A nanobody against a PPM-type phosphatase domain

An aspartate set in a strand marks the site considered here, on a PPM-type phosphatase domain-containing protein. The binder is a 122-residue nanobody. Every structure and outcome below is computed, and none is measured.

Target sequence: MGIQIDSFIGNRLSNEDYADVFINQQQQLMAVLCDGMGGHNGGEVASRQAVEQLGDLWKTTEITNQDELTSWITTSINRVNAAIYQAGLEQSDLAGMGTTLVAMFCLEKTIIIANVGDSRAYIVNRQHQVEQITEDHSYAHELFLRGEITKQEELNHQQRHMLTRSLGVGRTIEVDLFQKDLTDIRYVFLCSDGLSNNLSESEIVSILNQDTYSKAEKSQALIDQSYKNGSNDNISIVLMDMDQMQEGGS

Starting nanobody: QVQLVETGGGLVQPGGSLRLSCTASGFTFSSYNMYWVRQAPGKGLEWLSGIRGSDGETSYARSVKGRFTISRDNAKNTLYLQMNSLQPDDTAVYFCVKAIGYSEDYYYLDYWGQGTQVTVSS

Here is the predicted structure of the unmutated complex.
């Protein structure tokens, strides 16, 4: 499988990002990345619990069609949300903990992306064009969508880190779902905002087009460039080369 | 267990002033950043002002800067918003909001009060 996971603590005392990859009974892949928040290790607990619990649920499934998958995603993420919410009620040092979640689910010729928060999924097509698949659940993005600020003002907004959705902070959660056909896609990657806030589209394309780099080297170069550009956050990525998925398709 | 109770709303004429108060309980008030947010009828939420728990630093949206002043009294667990030069466009429900994520990088508006109505009308 052509997947690379890298996570870098950066200039922080702890790493509250967590990412992993899981395979179900049909050998179908789920990748998930969570960016945790909350004091007293709550962010670490929330992000890890989200990834591991969703992973445990995925491992037991067999998905036969896309409608079944979208129903499973919504139901399962809400179960994980409720469990994190409940843990925050039961333990005072975890009160108010939460996390973003971005996940990719691979079917034979399509992917489904699920998103809560401002972690992101991107595709890179074979013409070296980068597209952000997800819409950030942040106040600054909401202002942009309402036409109240420009894209540049969104990127530099004083409240750019204020989330409008986060897993584990309420009893239920609304999950955004996106579907993409794999035909023209070379890479899909999931990332925390420590990476995306500090890389330009041209830098992403330049690094991914280094023919002499392995996947591990490309992934590390993306993290390194984010850090050089001034990222002060945890920096995490799940990088997938879709050519290996199409070769194994049946 | 977390409670945020806003008071001080009401009807005021254009150019007038109001002072909103928010009494907090159920958490260590001084440890959390606090915010005022409003929602006018038929409109989206608008962040207005914030004040940090650690050092008392304030911030303001452009729409209210110079007219509104946020403050906190950590001994009384109370957040305030002094609103001057009120205009009809300030008519809204005003919410006191506690954030989670007290580090510098992420936060979510965790717990919201019930809100207090401010109506600016001649």

Numbering runs sequentially along each chain and follows no antibody scheme. In the starting design, the first lead, the binder's CDR3 loop makes most of the contacts. Its framework adds backbone hydrogen bonds, between Leu45 and target Arg146 and between Trp47 and target Tyr139. Each mutant is made from the current lead.

What happens with Leu109→Tyr in CDR3? The mutant ranks worse than the current lead. Leu109 rests against target Met162, a natural pairing of flexible, nonpolar side chains. Tyrosine may be too large or too polar for that spot, but the mutant cannot be placed reliably, so its contacts are unknown.

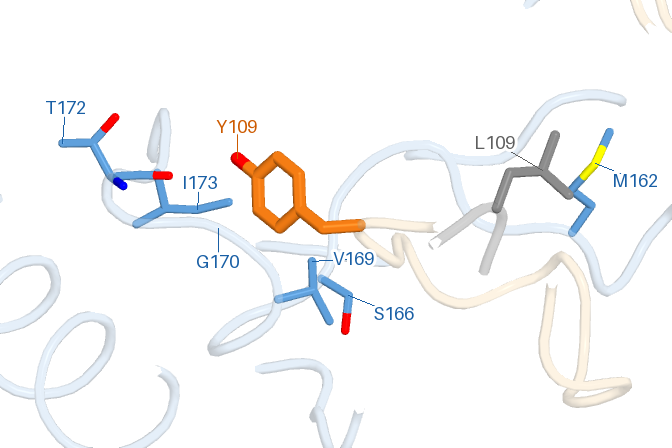
Leu109→Tyr is overlaid on the earlier pose near target Met162 and Val169, with the old side chain gray, the new one orange and target residues blue. Throughout, dashed lines are the polar contacts of just the one model drawn; the discussion ignores those that don't recur across predictions.

How do Asp105→Gly and Tyr107→Pro, both in CDR3, fare together? They are predicted to impair binding. Asp105 forms a salt bridge with target Arg12, while Tyr107 pairs its backbone with those of target His161 and Leu163. Glycine has no charge and proline has no backbone hydrogen to donate, so either could be responsible. No dependable complex emerges to settle the matter.

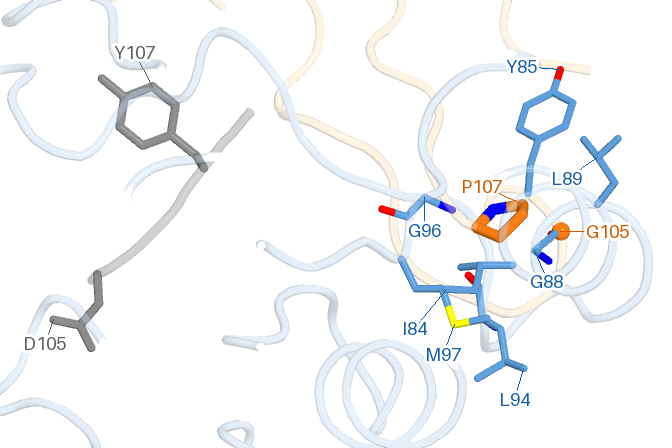
Asp105→Gly and Tyr107→Pro are overlaid on the earlier pose, with target Tyr85, Gly96 and Met97 drawn.

What follows from Thr28→Asn in CDR1 with Tyr102→Pro in CDR3? This mutant comes out behind in the prediction. Thr28 has no lasting contact with the target, and Tyr102 lies against target Gly39. Proline might distort CDR3, though the mutant's placement is uncertain and the substitutions cannot be judged separately.

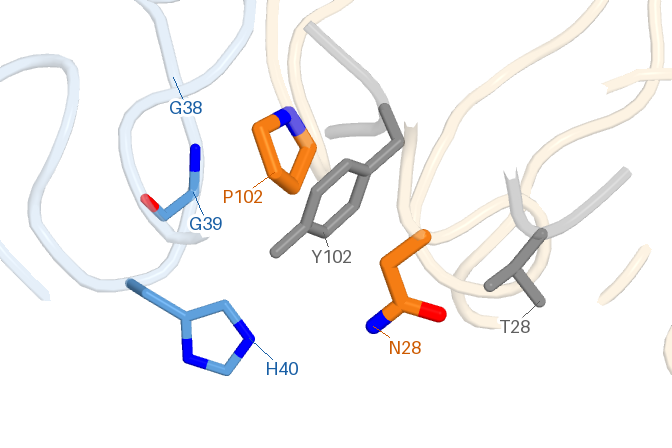
Tyr102→Pro and Thr28→Asn are shown with target Gly38, Gly39 and His40.

Suppose Ser59→Arg in CDR2 is combined with Asp105→Asn: what is the result? By the model, the mutant is less likely to bind. Ser59 only grazes target Gln159, whereas Asp105 pairs with the charge of target Arg12. Asparagine keeps roughly the shape of aspartate but is neutral, which may weaken that pairing. Without a trustworthy structure, the bulky new arginine also remains a suspect.

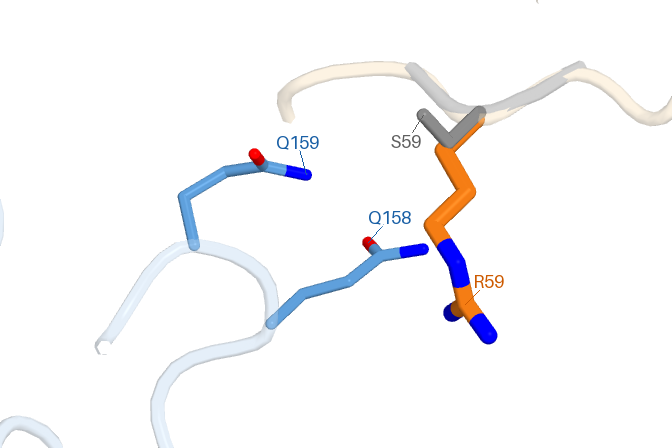
Ser59→Arg is overlaid on the earlier pose beside target Gln158 and Gln159.

What does Tyr107→Trp do? It ranks worse. Besides its backbone pairing, Tyr107 hydrogen-bonds to target Gln159 and sits against target His161 and Met162. Tryptophan is also aromatic, but it is wider and lacks the hydroxyl, so it may fit this target loop poorly. The model finds no convincing arrangement for the mutant.

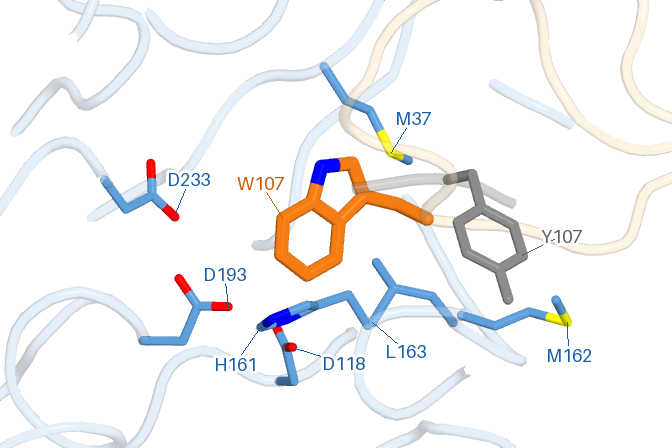
Tyr107→Trp is shown with target His161, Met162 and Leu163.

Where do Tyr102→Thr and Asp105→Tyr leave the design? Behind in the prediction, so the starting design remains the current lead. The original residues touch target Gly39 and Arg12 respectively, and the new contacts cannot be read with confidence. Loss of the salt bridge is a plausible cause, although this pair does not isolate it.

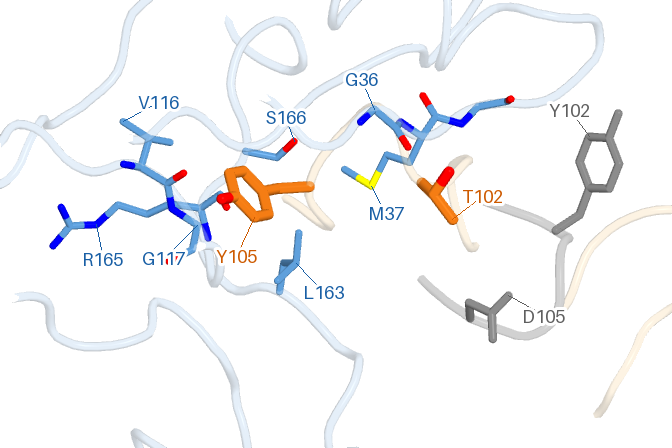
Asp105→Tyr and Tyr102→Thr are overlaid on the earlier pose, with target Met37, Leu163 and Arg165 drawn.

What is the effect of Tyr106→Lys in CDR3? It is predicted to improve binding greatly, and the mutant becomes the current lead. Tyr106 reaches into an acidic pocket of the target, hydrogen-bonding to Asp35 and Asp193 and touching Met37 and Asp118. Lys106 instead forms salt bridges with target Asp35, Asp118 and Asp193, while also lying against target Met37, Thr100 and Leu163.

Clustered carboxylates concentrate negative charge, which a neutral hydroxyl cannot offset. Lysine carries a positive charge at the end of a slender hydrocarbon chain, so it probably suits both the aspartates and the nonpolar residues around them.

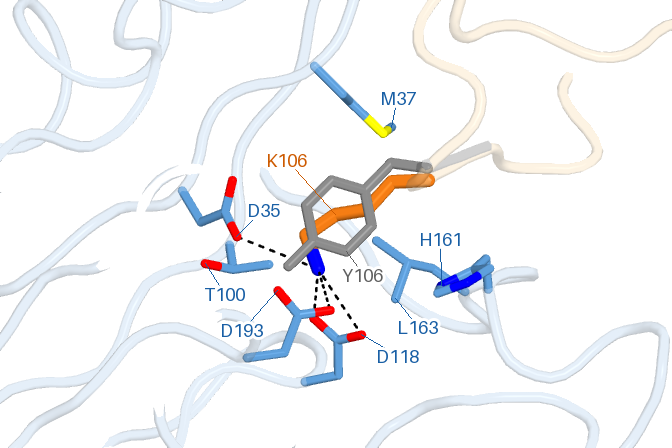
Tyr106→Lys is shown among target Asp35, Met37, Thr100, Asp118, Leu163 and Asp193.

How does a mutant with Tyr102→Trp and Glu104→Arg in CDR3 compare? It ranks worse than the current lead. Trp102 gives up the contact with target Gly39. Glu104 only brushes target His161, and Arg104 does little more, skimming His161 and Arg12, where its positive charge may be unwelcome. Elsewhere, binder Tyr108 gains contact with target Leu163, and binder Asp105 is no longer close to the like charge of target Asp233. Those shifts look helpful, so the contacts do not fully explain the result.

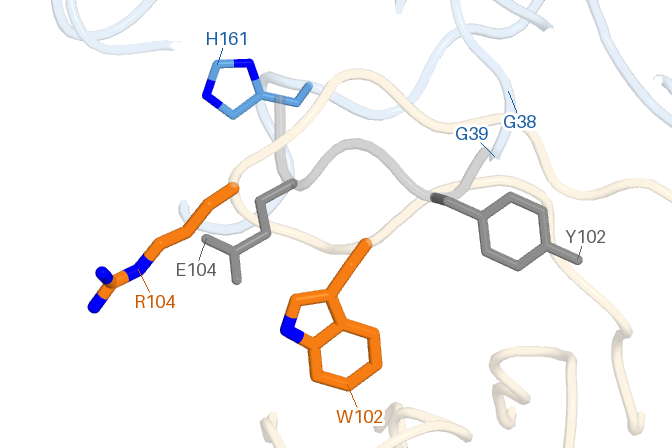
Glu104→Arg and Tyr102→Trp are shown with target Gly38, Gly39 and His161.

What comes of Lys106→Val? The mutant is far less likely to bind, by the model. No reliable complex is obtained, but the chemistry suggests a reason. Short, uncharged valine cannot replace the salt bridges from lysine to target Asp35, Asp118 and Asp193, and would leave their charge uncompensated.

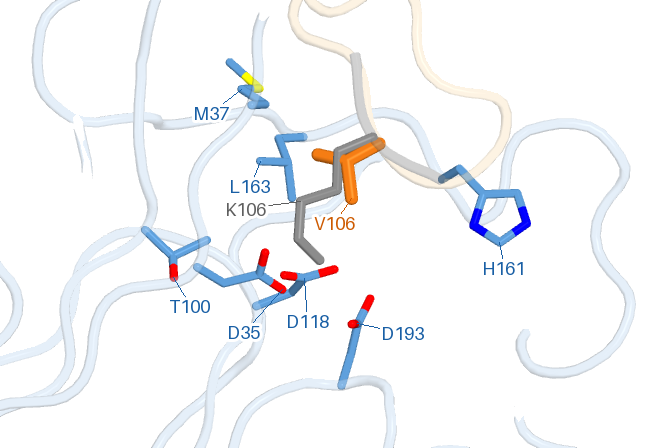
Lys106→Val is shown with target Asp35, Asp118 and Asp193.

How does the design respond to Tyr107→Leu? It falls far behind in the prediction. Leucine is hydrophobic, but it offers neither a hydroxyl for target Gln159 nor a flat ring to lay against target His161 and Met162. Either loss could matter, though the mutant's position is too uncertain to show which.

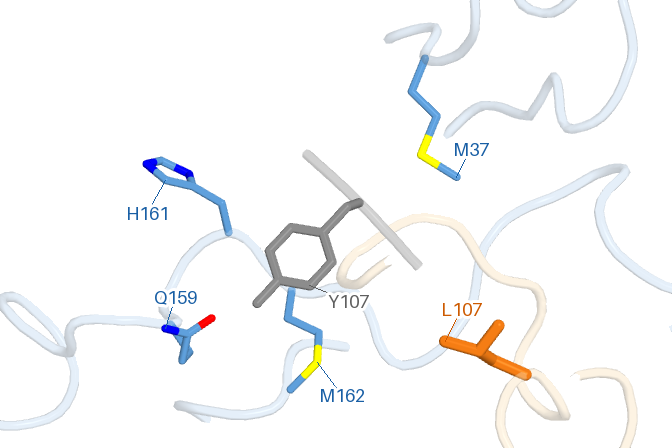
Tyr107→Leu is overlaid on the earlier pose near target Gln159, His161 and Met162.

What about Arg52→Lys in CDR2 together with Tyr108→Ile in CDR3? The mutant ranks better, and both substitutions pass into the current lead. Tyr108 lies against target Thr164, Arg165 and Val169. Ile108 keeps Arg165 and Val169, lets go of Thr164, and adds target Met37, Leu163 and Ser166. A compact, branched side chain seems to nest better on this partly nonpolar surface. Neither residue at binder position 52 holds a contact with the target, which makes Ile108 the likelier cause, although it is not tested alone.

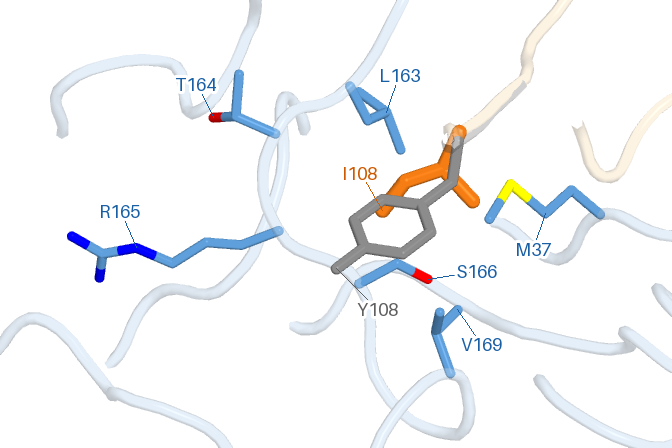
Tyr108→Ile is shown with target Met37, Leu163, Thr164, Arg165, Ser166 and Val169.

What happens with Ile100→Leu in CDR3? The substitution is predicted to impair binding. Ile100 touches target Gly96 and Val169, while Leu100 keeps Gly96 and trades Val169 for Met37. Binder Ile108 also picks up target Thr164. Leucine and isoleucine are isomers, so the position of the branch may matter, but the contacts alone give no clear explanation.

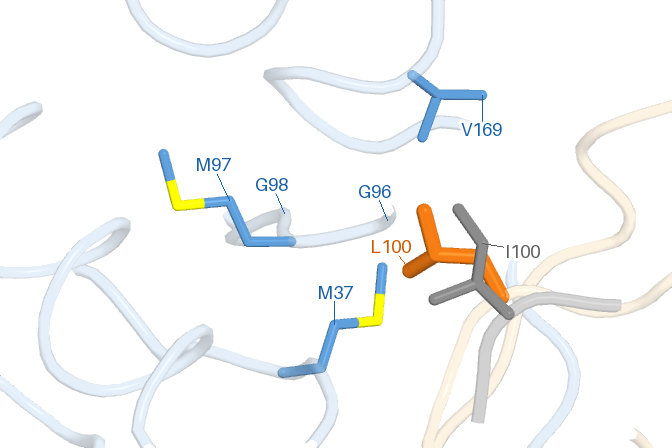
Ile100→Leu is shown with target Met37, Gly96 and Val169.

How do Tyr107→Val and Asp110→Gly, both in CDR3, turn out? The mutant ranks far worse. Val107 retains the backbone pairing with target His161 and Leu163 and still touches Met162, but it loses the hydrogen bond to Gln159 and the packing against His161. Binder position 110 only grazes target Val169, before and after. Binder Tyr35 gains contact with target Met162, while binder Ile108 loses target Met37. Backbone pairing alone appears insufficient at position 107, though glycine may also contribute by loosening the loop.

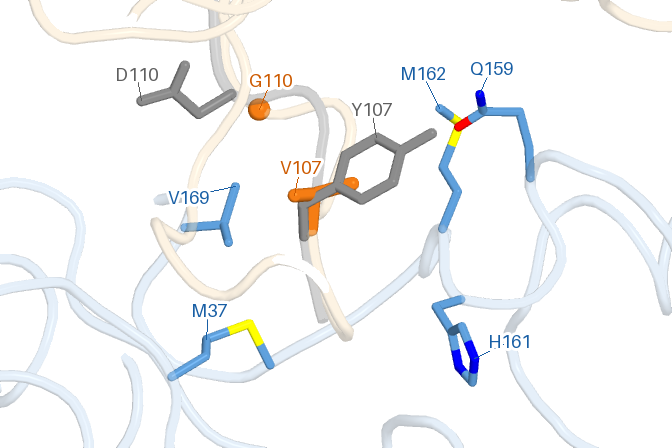
Tyr107→Val and Asp110→Gly are shown with target Met37, Gln159, His161, Met162 and Val169.

What results from Tyr35→Trp in CDR1 plus Tyr102→Met? By the model, this mutant is much less likely to bind. Binder Tyr35 makes no persistent contact in the current lead, and Tyr102 touches only target Gly39, so the old contacts do not account for so large a drop. The new ones cannot be established. Tryptophan might crowd the neighbouring CDR3, but that is conjecture.

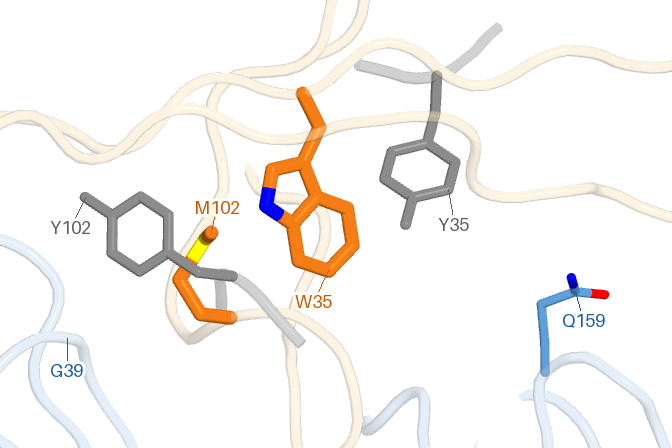
Tyr102→Met and Tyr35→Trp are shown with target Gly39 and Gln159.

Where does Tyr107→Ser stand? It comes out far behind in the prediction. Serine keeps a hydroxyl, but it is probably too short to reach target Gln159 or to cover target His161 and Met162 as tyrosine does. The model cannot settle on a complex. Taken with tryptophan and leucine, this suggests that the position needs the particular shape and reach of tyrosine.

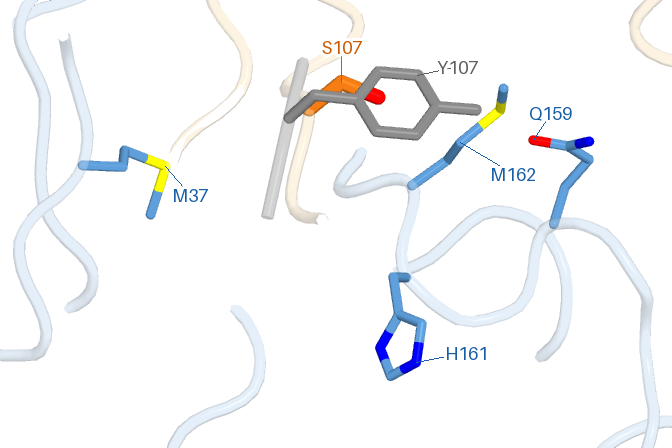
Tyr107→Ser is shown with target Gln159, His161 and Met162.

What does Tyr102→Thr do by itself? It is predicted to improve binding, and the mutant becomes the current lead. Tyrosine's contact with target Gly39 disappears and Thr102 forms no lasting replacement, yet binder Ile108 gains target Thr164. The benefit may be indirect, with a smaller residue letting CDR3 settle differently. This also points to Asp105→Tyr as the liability in the earlier pair containing Thr102, although that pair sits in a different background.

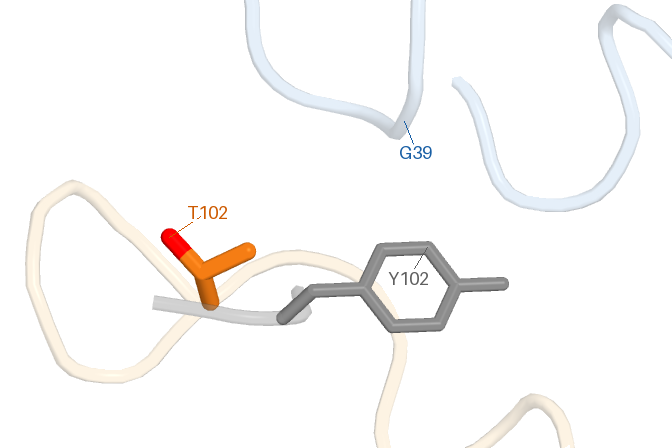
Tyr102→Thr is shown beside target Gly39.

How does Tyr111→Phe in CDR3 fare? It ranks about the same, and the current lead keeps its tyrosine. Neither ring engages the target steadily, so removing the hydroxyl presumably changes little at the interface.

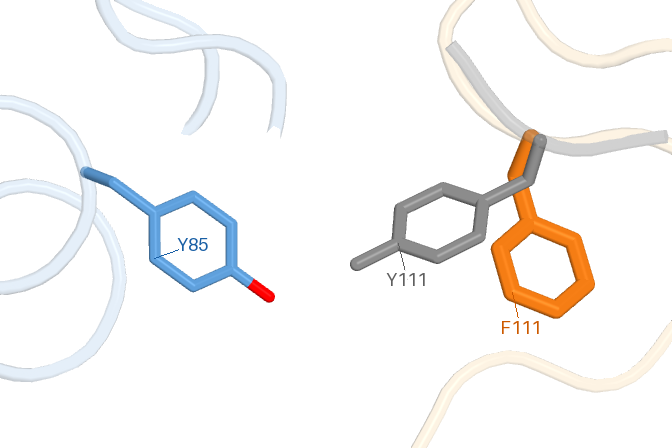
Tyr111→Phe is shown with target Tyr85.

The best design overall carries Arg52→Lys, Tyr102→Thr, Tyr106→Lys and Tyr108→Ile. It ranks far better than the starting design, and its interface is predicted with confidence.

Its sequence: QVQLVETGGGLVQPGGSLRLSCTASGFTFSSYNMYWVRQAPGKGLEWLSGIKGSDGETSYARSVKGRFTISRDNAKNTLYLQMNSLQPDDTAVYFCVKAIGTSEDKYILDYWGQGTQVTVSS

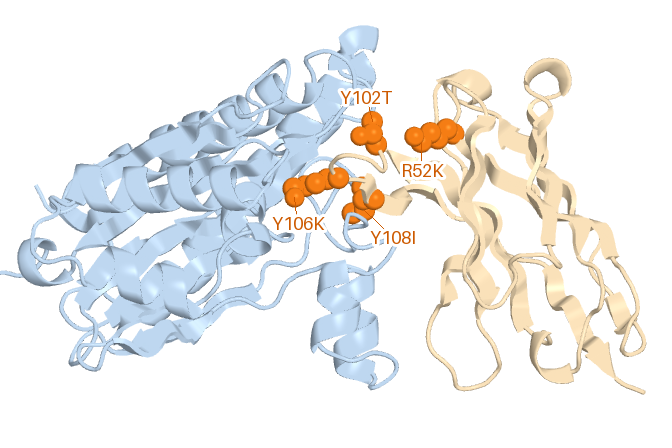
The whole final complex is shown with the target pale blue, the binder pale orange and the side chains that differ from the start as orange spheres.

Against this target, the predictions favor a binder whose interface centres on CDR3 positions 105 to 109. The largest gain comes from lysine at 106, a long, positive side chain that reaches target Asp35, Asp118 and Asp193. Tyrosine is preferred at 107, where it pairs with the target backbone, lies against His161 and Met162, and hydrogen-bonds to Gln159. Aliphatic residues cover the nearby nonpolar surface: Ile100 by target Met37 and Gly96, Ile108 by target Met37, Leu163 and Val169, and Leu109 on target Met162. Aspartate at 105 appears worth keeping for target Arg12, despite the like charges of target Glu16 and Asp233 nearby, though it is never changed alone. Framework Leu45 and Trp47 add support at target Arg146 and Tyr139, and at binder position 102 a small threonine is favored over tyrosine without needing a contact of its own.

The predictions argue against uncharged tyrosine or valine at 106, against the larger and smaller replacements tried at 107, and against tyrosine at 109 or leucine at 100.